# Reading a Tryptophan-Centred Patch: A Nanobody Against a PIN Domain Protein

Let's start with the chemical problem. The site on our target mixes very different demands in a small area. Trp70 offers a broad aromatic face, with Leu28, Leu61 and Ile67 adding greasy surface nearby. Around them sit charges of both signs: Lys30 and Lys33 are positive, Glu68 and Asp58 negative. There are also stretches of exposed backbone that want hydrogen-bonding partners. A binder has to satisfy all of this at once.

The target is a PIN domain-containing protein from Moraxella nonliquefaciens; many PIN domains are nucleases that cut RNA. The binder is a nanobody, numbered sequentially along the chain shown. Nothing here has been measured in a laboratory: the structures are modelled, and each effect is called from how a structure prediction model scores the interface.

Target sequence: MYLLDTHIVIWLAQEPQKLNERLKALPLNKSIKVYFSTVNLWEVTIKKALGKADFDIDVKLLYQHLIENWYVQLPVLSRHCLLVQNLPLYHKDPFDKLIIAQTMSENFTLITKDTIISQYPNLKLF

Starting nanobody: DVQLQESGGGLVQAGGSLRLSCAASGSTLSDYNVGWWRQAPGKEREFVARIFSDGDTELADSVKGRFTISIDSAENTLALQMNRLKPEDTAVYYCFALDGRSYWGQGTQVTVSS

A model of the two together, with the target as the first chain:
């Protein structure tokens, strides 16, 4: 099972040609679930509101696009939030920390282009 | 290619029930990711329900506890059982299938009167 980080989510909606064909084919395999986090949607909303985003996408349309393309929503649960306190301090961004905690808590494989991720022990990467 | 045809829509009073059916031809539904979407006038199309190959289902929060999705492999049909209908459920309902390309039915109108 896979979890997307926010950059991958944005590219899926706006620039899918930049993504690996293996990645785009994953949701079509019926034995595989590819998740996006509700944190992905929240991060997009916050970065747009602060003027820090280099993208112009409606978050509602992003959500509908993900569902239409068979991505699965992963809500934030208390166990995800609690696991954040046990993470090494490699990332300072709270969105990244929570996504990493969700990945570990659910024993998923993270899809990301973030190279700092390799420093986390026991984190599966795509 | 798969061809999708919805049926079972109509006018119903609030609190009532309807069962939508989506018949597939040209291909077997088990070869597709399948679900239901709806579109109310002046609104964007929104997700309603879907069924995964392992039998797991997912429903939109607005319909949880009221709607049930199922597939009949022998009849090659996808069904949506809609109970305790509300005026807010008024929309055109679309059957949806995905195999790398999106396939949509023509839609069936559901109208819930108060």
């Amino acid at each position: 099972m896979y979890l997307l980080d926010t950059h991958i989510v944005i590219w899926l909606a706006q620039e899918p040609q930049k993504l690996n064909e293996r990645l785009k084919a994953l949701p079509l395999n019926k034995s595989i679930k590819v998740y996006f986090s509700t944190v992905n949607l929240w991060e997009v909303t916050i970065k747009k509101a602060l003027g820090k985003a280099d993208f112009d996408i409606d978050v509602k349309l992003l959500y509908q696009h993900l569902i239409e393309n068979w991505y699965v929503q992963l809500p934030v649960l208390s166990r995800h939030c609690l696991l954040v306190q046990n993470l090494p301090l490699y990332h300072k961004d709270p969105f990244d920390k929570l996504i990493i905690a969700q990945t570990m808590s659910e024993n998923f494989t993270l899809i990301t282009k973030d190279t700092i991720i390799s420093q986390y022990p026991n984190l599966k990467l795509f | 290619d798969v061809q999708l045809q919805e049926s079972g829509g109509g006018l119903v009073q609030a609190g009532g029930s309807l069962r939508l059916s989506c018949a597939a031809s040209g291909s077997t539904l088990s070869d597709y990711n399948v679900g239901w979407w709806r579109q109310a006038p002046g609104k964007e199309r929104e997700f309603v329900a879907r069924i995964f190959s392992d039998g797991d289902t997912e429903l939109a929060d607005s319909v949880k506890g009221r709607f049930t999705i199922s597939i009949d492999s022998a009849e090659n049909t996808l069904a949506l059982q809609m109970n305790r209908l509300k005026p807010e459920d008024t929309a055109v309902y679309y059957c949806f299938a995905l195999d790398g390309r999106s396939y949509w039915g023509q839609g069936t109108q559901v109208t819930v009167s108060s």

In the starting model, CDR1 backbone atoms hydrogen-bond to target Lys30, CDR2 aspartates 54 and 56 pair with target Lys33, and CDR3 reaches Glu68, Asn69 and Trp70. Each round modifies the working design, meaning the best one so far.

## Round 1: p.Arg50Ala/p.Ser102Gly

Arg50, in CDR2, packs against target Ile67 and Trp70, and its side chain hydrogen-bonds to the backbone of Tyr71. Ser102, in CDR3, has no steady target contact. Both are cut down to very small residues.

Binding with p.Arg50Ala/p.Ser102Gly is predicted to worsen, so the starting nanobody remains the working design. The model gives no trustworthy placement for the variant, so there are no new contacts to read. A likely factor is that alanine can't replace arginine's reach or its side-chain hydrogen bond, though the pair is not separated.

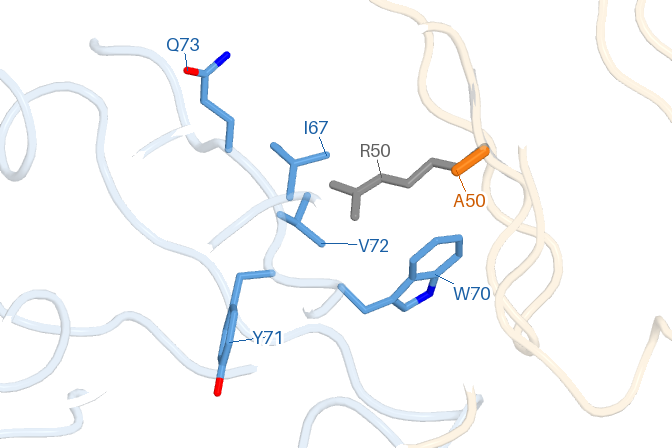
Close-up of p.Arg50Ala laid onto the earlier design's pose, near target Ile67, Trp70 and Tyr71, with the old side chain gray, the new one orange and target residues blue. In every panel, a dashed line is a polar contact in that particular model; some don't hold up in repeat predictions, and the text doesn't count them.

## Round 2: p.Phe96Tyr/p.Leu98Phe

Both positions are in CDR3. Phe96 packs on target Glu68 and Trp70, while Leu98 packs on Asn69. One substitution adds a hydroxyl to an aromatic ring; the other swaps an aliphatic side chain for an aromatic one.

According to the structural model, p.Phe96Tyr/p.Leu98Phe greatly increases binding to the target, and it becomes the working design. Tyr96 now hydrogen-bonds to the backbone of Glu68 and still packs on that residue. Phe98 spreads over Leu28, Asn69 and Trp70. Elsewhere, the backbone of binder Arg45 gains a hydrogen bond to Gln64, and Ser102 gains one to Glu68. Aromatic packing plus a new polar contact plausibly helps, but the two substitutions can't be credited separately.

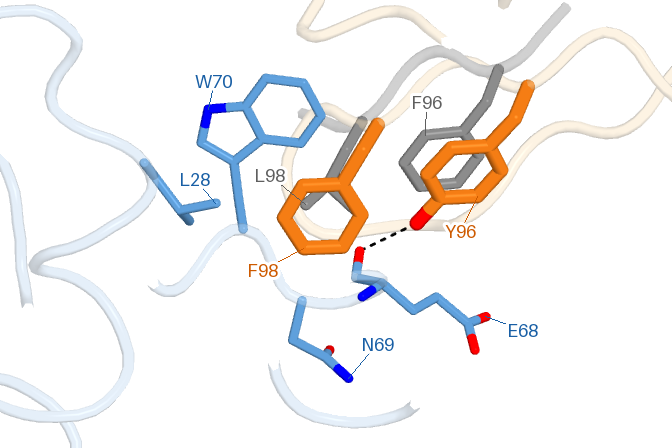
Close-up of p.Phe96Tyr/p.Leu98Phe with target Leu28, Glu68, Asn69 and Trp70.

## Round 3: p.Arg50Asn/p.Gly100Arg

In the working design, the Arg50 side chain hydrogen-bonds to the backbone of both Ile67 and Tyr71 while packing on Ile67 and Trp70. Gly100, in CDR3, only grazes Leu28. The round shortens one side chain and builds a long, charged one where there was none.

It is p.Arg50Asn/p.Gly100Arg whose consequences for binding are reported here: predicted binding worsens sharply, and the working design stands. No reliable pose emerges. Asparagine is polar but much shorter than arginine, which may cost it the old contacts; the new Arg100 could contribute too.

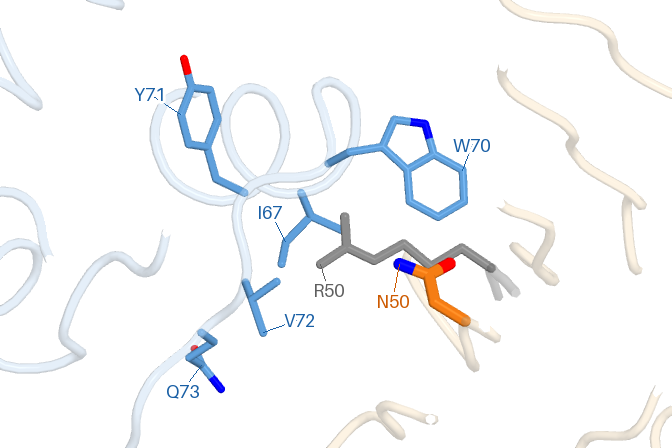
Close-up of p.Arg50Asn with target Ile67, Trp70 and Tyr71.

## Round 4: p.Asp99Gln/p.Gly100Tyr

These CDR3 neighbours, Asp99 and Gly100, each make only glancing contact with target Leu28. The round removes a negative charge and adds a bulky aromatic side chain beside it.

Under p.Asp99Gln/p.Gly100Tyr, binding to the target is predicted to be far worse, and the working design is unchanged. The model can't place this variant with confidence. The slight original contacts don't explain so large a loss; bulk at the glycine may disturb the loop, but that is only an inference.

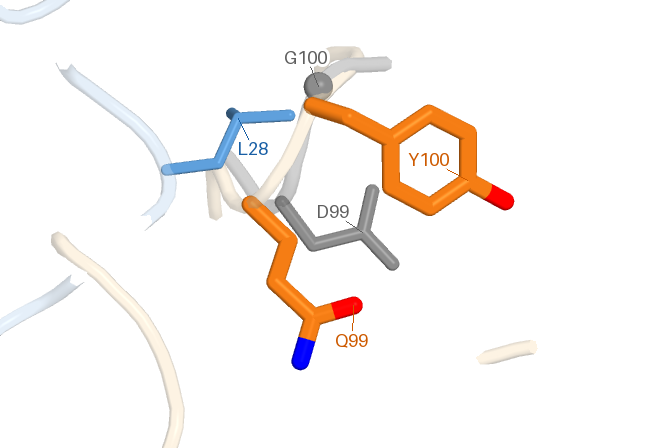
Close-up of p.Asp99Gln/p.Gly100Tyr laid onto the earlier design's pose, with target Leu28.

## Round 5: p.Asn33Phe

Asn33 lies in CDR1 and packs on target Trp70. Here a small polar side chain gives way to a large aromatic one.

Binding with p.Asn33Phe holds, by the model's prediction, at about the same level, so the substitution is not carried forward. Phe33 packs on Pro27, Leu28 and Lys30 as well as Trp70. The longer contact list does not translate into a predicted gain, and the contacts alone don't say why.

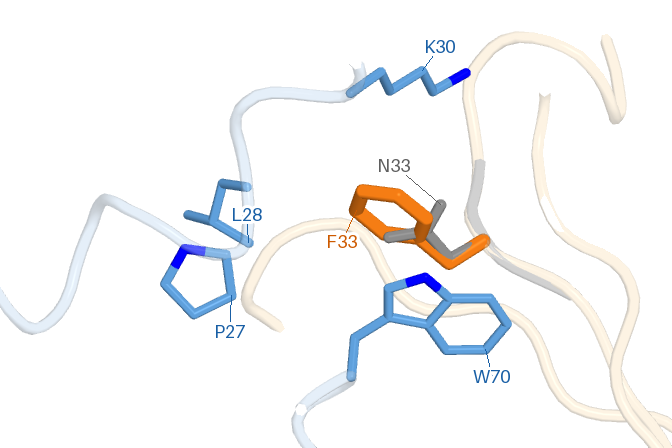
Close-up of p.Asn33Phe with target Pro27, Leu28, Lys30 and Trp70.

## Round 6: p.Val34Leu/p.Arg50Leu

Val34, in CDR1, lightly touches target Trp70. Arg50 still bonds to the backbone of Ile67 and Tyr71 and packs on Ile67 and Trp70. Both positions become leucine.

According to the structural model, p.Val34Leu/p.Arg50Leu strongly decreases binding to the target; the working design stays put. The variant's pose is too uncertain to interpret. Leucine can pack, but its side chain can't hydrogen-bond, a plausible reason for part of the loss.

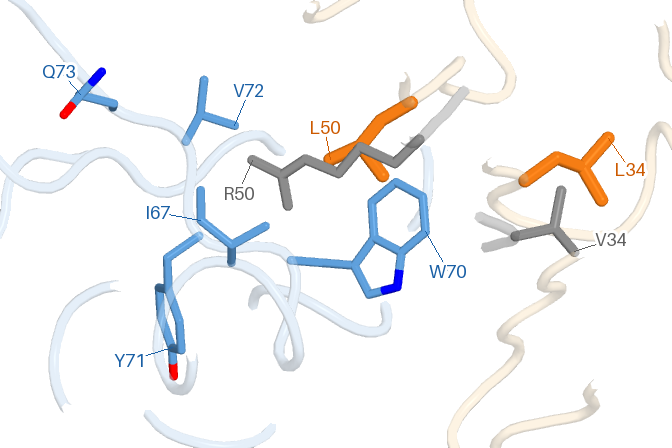
Close-up of p.Val34Leu/p.Arg50Leu with target Ile67, Trp70 and Tyr71.

## Round 7: p.Ile51Gln/p.Phe98Gln

Ile51, in CDR2, just brushes target Trp70, whereas Phe98 packs across Leu28, Asn69 and Trp70. Two hydrophobic residues become polar glutamines.

It is p.Ile51Gln/p.Phe98Gln whose consequences for binding are reported here: predicted binding worsens by a large margin, leaving the working design in place. Gln51 still brushes Trp70. Gln98 hydrogen-bonds to and packs on Trp70, but no longer covers Leu28 or Asn69. Tyr96 gains packing on Trp70, while Ser30 and Ser53 lose hydrogen bonds to Lys30 and Ser102 loses its bond to Glu68. One new polar contact probably doesn't repay the lost aromatic surface.

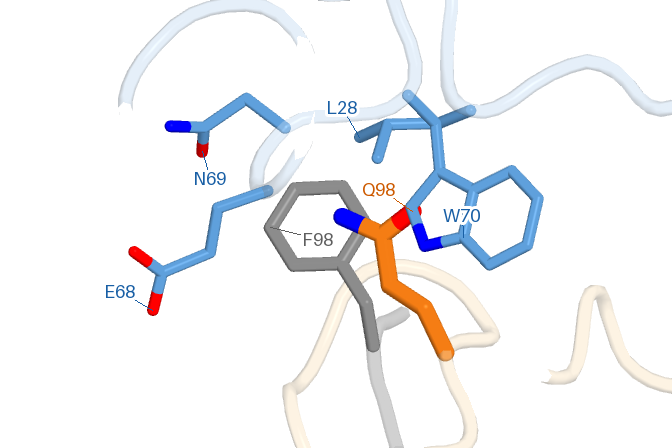
Close-up of p.Phe98Gln with target Leu28, Glu68, Asn69 and Trp70.

## Round 8: p.Asn33Gly/p.Phe98Asp

Asn33 packs on target Trp70, and Phe98 covers Leu28, Asn69 and Trp70. The first loses its side chain; the second becomes short and negatively charged.

Under p.Asn33Gly/p.Phe98Asp, binding to the target is predicted to be much worse, and neither substitution is kept. There is no dependable pose to inspect. A charged aspartate is a poor substitute for an aromatic ring against Leu28 and Trp70, which may account for some of the drop.

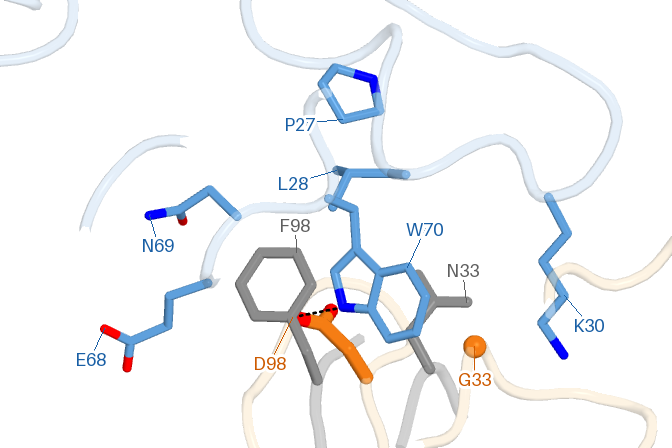
Close-up of p.Asn33Gly/p.Phe98Asp with target Pro27, Leu28, Asn69 and Trp70.

## Round 9: p.Arg50Lys/p.Phe98Leu

Arg50 makes its two-point contact with the backbone of target Ile67 and Tyr71 and packs on Ile67 and Trp70; Phe98 packs on Leu28, Asn69 and Trp70. Each substitution looks conservative: positive for positive, hydrophobic for hydrophobic.

Binding with p.Arg50Lys/p.Phe98Leu is predicted to worsen greatly, so the working design continues unchanged. The new side chains can't be placed confidently. Lysine keeps the charge but has fewer hydrogen-bonding groups, and leucine lacks an aromatic ring. Either change could matter.

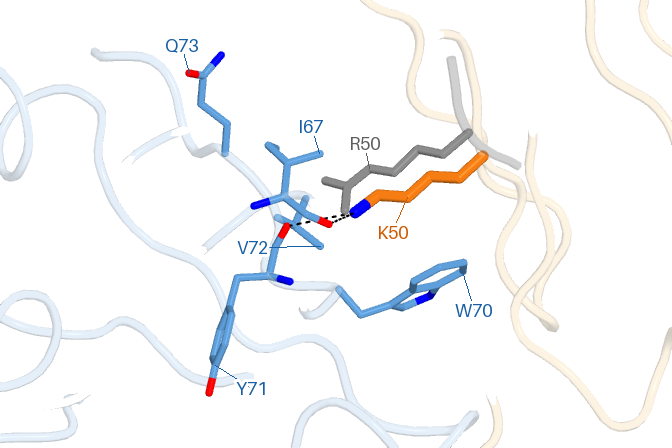
Close-up of p.Arg50Lys with target Ile67, Trp70 and Tyr71.

## Round 10: p.Ile51Asp/p.Ser53Leu

Both sit in CDR2. Ile51 brushes target Trp70; Ser53 packs on Lys30 and hydrogen-bonds to its backbone through its side chain. One position gains a charge, the other a greasy side chain.

According to the structural model, p.Ile51Asp/p.Ser53Leu decreases binding to the target, and the working design is retained. Asp51 still brushes Trp70. Leu53 packs on Lys30 but loses the hydrogen bond, as expected of a nonpolar side chain. That loss may contribute, though Asp51 is not ruled out.

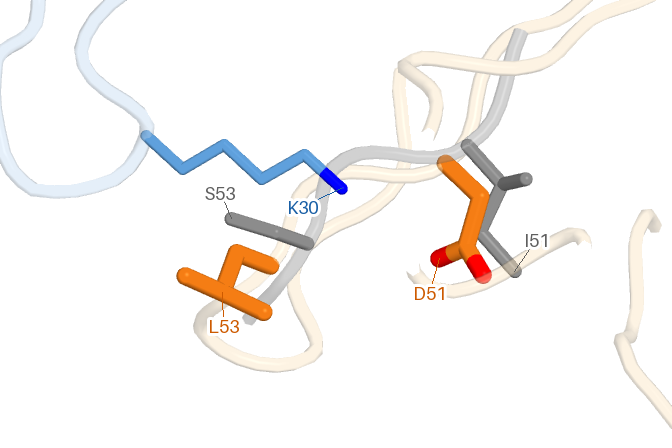
Close-up of p.Ile51Asp/p.Ser53Leu with target Lys30.

## Round 11: p.Asn33Met/p.Arg50Thr

Asn33 packs on target Trp70, while Arg50 holds the backbone of Ile67 and Tyr71 and packs on Ile67 and Trp70. The round brings in a flexible hydrophobic side chain at 33 and a short polar one at 50.

It is p.Asn33Met/p.Arg50Thr whose consequences for binding are reported here: predicted binding worsens markedly, and the working design remains. Again the model offers no firm pose. Threonine can hydrogen-bond but is far shorter than arginine, a likely contributor; Met33's share is unknown.

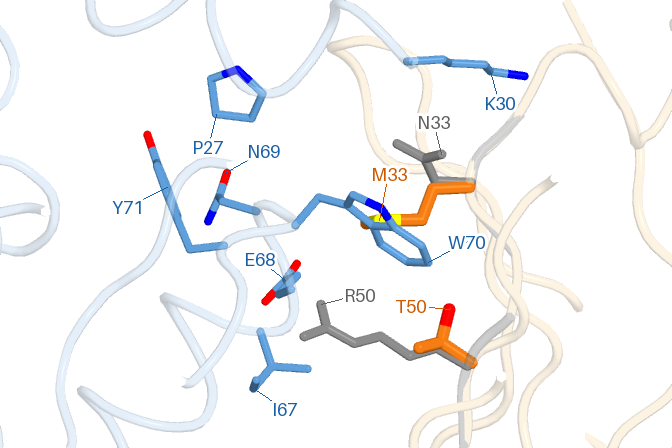
Close-up of p.Asn33Met/p.Arg50Thr laid onto the earlier design's pose, with target Pro27, Ile67, Trp70 and Tyr71.

## Round 12: p.Asp31Met/p.Phe98Met

Asp31, in CDR1, uses its backbone to hydrogen-bond to target Lys30. Phe98 packs on Leu28, Asn69 and Trp70. Both become methionine.

Under p.Asp31Met/p.Phe98Met, binding to the target is predicted to be worse, so the working design carries on. Met31 keeps the backbone bond. Met98 packs only on Trp70, and the hydrogen bonds from Arg45 to Gln64 and Ser102 to Glu68 disappear. The narrower coverage by Met98 may explain part of the decline.

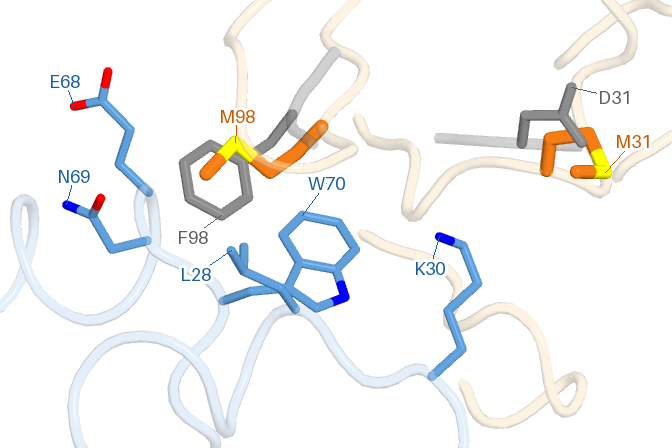
Close-up of p.Asp31Met/p.Phe98Met with target Leu28, Lys30, Asn69 and Trp70.

## Round 13: p.Asn33Arg

Asn33 packs on target Trp70 from CDR1. This single substitution gives it a long, positively charged side chain, with Lys30 close by.

Binding with p.Asn33Arg improves, the model predicts, and it becomes the working design. Arg33 hydrogen-bonds to the backbone of Pro27 and Asn29 and packs on Lys30 and Trp70, although Ser53 loses its packing on Lys30. The extra hydrogen bonds plausibly outweigh the nearby like charge.

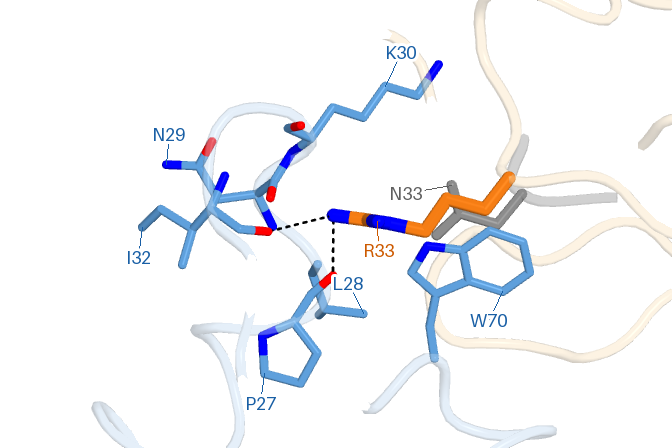
Close-up of p.Asn33Arg with target Pro27, Asn29, Lys30 and Trp70.

## Round 14: p.Arg50Met

Arg50 bonds to the backbone of target Ile67 and Tyr71 and packs on Ile67 and Trp70. Methionine is long and flexible too, but uncharged, and it is the only substitution here.

According to the structural model, p.Arg50Met greatly decreases binding to the target, and the working design keeps its arginine. The pose is not confident, but this time the loss belongs to position 50 alone. Length without arginine's hydrogen-bonding groups appears insufficient.

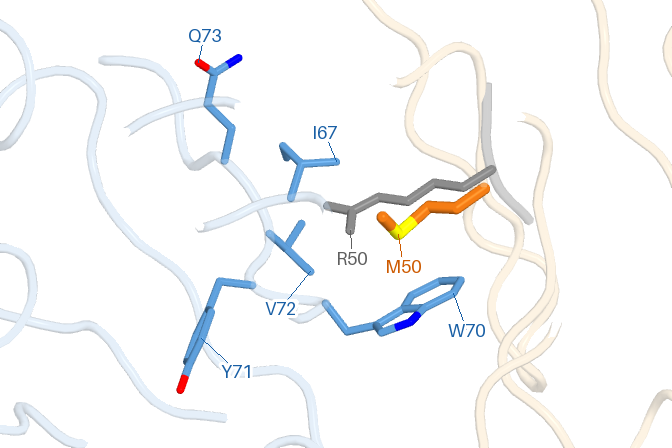
Close-up of p.Arg50Met with target Ile67, Trp70 and Tyr71.

## Round 15: p.Phe52Met/p.Gly55Asp

Both are in CDR2. Phe52 packs on target Lys33, Trp70 and Val72; Gly55 has no steady contact. An aromatic ring becomes a flexible thioether, and a negative charge appears nearby.

It is p.Phe52Met/p.Gly55Asp whose consequences for binding are reported here: predicted binding improves, and the pair enters the working design. Met52 packs only on Trp70, and Asp55 makes no steady contact. Tyr32 gains a backbone hydrogen bond to Lys30, but Asp31 loses its own, Asp54 loses its salt bridge with Lys33, and Ser102 lets go of Glu68. The contacts don't explain the gain.

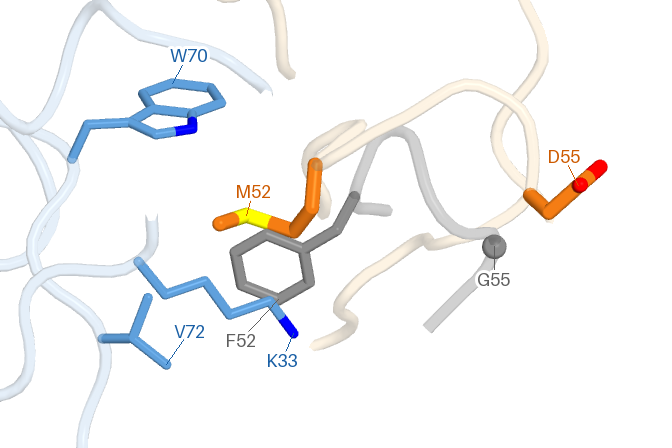
Close-up of p.Phe52Met/p.Gly55Asp with target Lys33, Trp70 and Val72.

## Round 16: p.Ser30Ala

Ser30, in CDR1, hydrogen-bonds to target Lys30 through its backbone. The substitution removes only the side-chain hydroxyl.

Under p.Ser30Ala, binding to the target is predicted to be about the same, so serine stays in the working design. Ala30 makes the same backbone hydrogen bond, which fits a position where the side chain matters little.

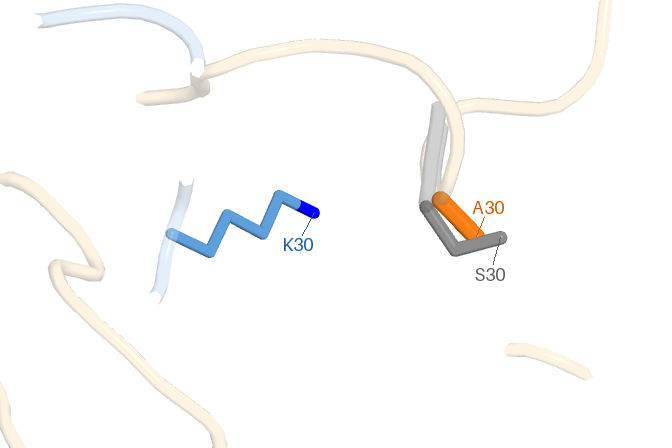
Close-up of p.Ser30Ala with target Lys30.

## Round 17: p.Arg50Gln/p.Asp99Val

Arg50 now packs on target Trp70 and still hydrogen-bonds to the backbone of Ile67 and Tyr71. Asp99 grazes Leu28. Both charges are removed.

Binding with p.Arg50Gln/p.Asp99Val is predicted to worsen severely, leaving the working design as it is. No confident placement is available. Glutamine is polar but shorter than arginine and uncharged, which may weaken its hold; Val99 could also play a part.

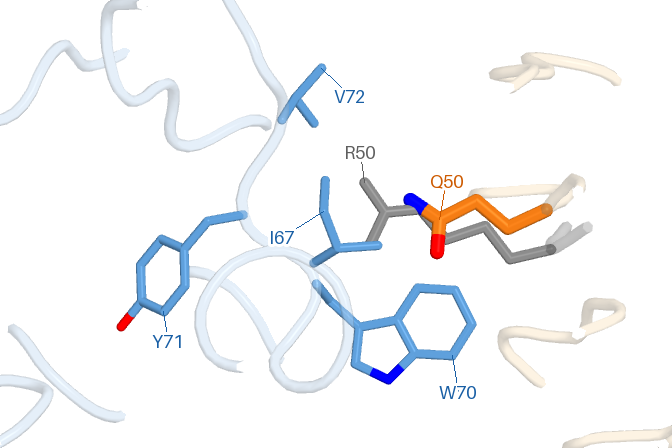
Close-up of p.Arg50Gln with target Ile67, Trp70 and Tyr71.

## Round 18: p.Glu58Asp

Binder Glu58, at the CDR2 end, lightly touches target Val72. Aspartate keeps the negative charge on a shorter side chain.

According to the structural model, p.Glu58Asp leaves binding to the target roughly unaffected, and it is not adopted. Asp58 loses the light touch on Val72, while framework Trp37 gains packing on Trp70. So small a contact at the edge is probably worth little.

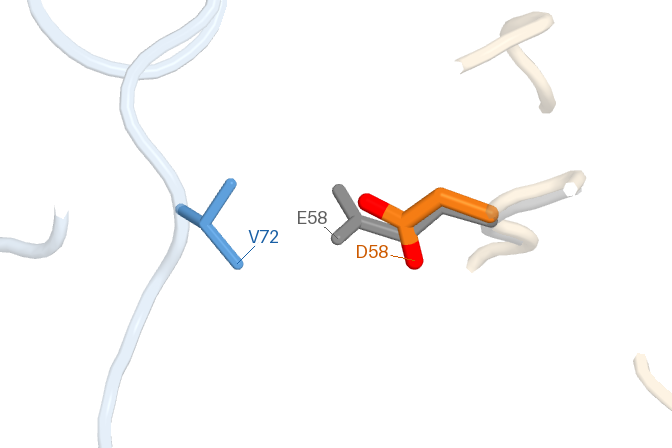
Close-up of p.Glu58Asp with target Val72.

## What this target wants from a binder

The best design is the one from round 15, predicted to bind far better than the start. It carries p.Asn33Arg/p.Phe52Met/p.Gly55Asp/p.Phe96Tyr/p.Leu98Phe.

Final nanobody: DVQLQESGGGLVQAGGSLRLSCAASGSTLSDYRVGWWRQAPGKEREFVARIMSDDDTELADSVKGRFTISIDSAENTLALQMNRLKPEDTAVYYCYAFDGRSYWGQGTQVTVSS

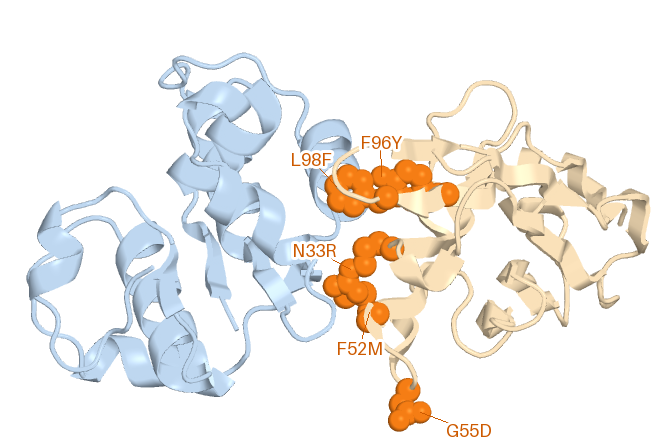
The whole final complex, with the target pale blue, the binder pale orange and the side chains that differ from the start as orange spheres.

The predictions favor arginine at position 50 above all. Its side chain bonds to the backbone of target Ile67 and Tyr71 and packs on Trp70. All seven replacements tried score worse; methionine does so alone, while the other six come with a partner.

At position 33, they favor a long side chain that can hydrogen-bond: arginine helps by itself, reaching the backbone of Pro27 and Asn29, while phenylalanine merely holds level. Glycine and methionine were tried only in pairs.

In CDR3, the predictions favor tyrosine at 96, bonding to the backbone of Glu68, and phenylalanine at 98, covering Leu28, Asn69 and Trp70. Glutamine, aspartate, leucine and methionine at 98 all appear in losing pairs, so the aromatic preference is consistent but never isolated. Leaving Asp99 and Gly100 alone is also the safer choice, with the same caveat.

In CDR2, Asp56 supplies a negative partner for Lys33. Methionine at 52 and aspartate at 55 are favored only as a pair. At position 30, the backbone does the work, so the side chain can vary.

One weakness remains: framework Glu44 sits near target Asp58, a like-charge pairing. A neutral or positive residue there is a reasonable idea, but untested.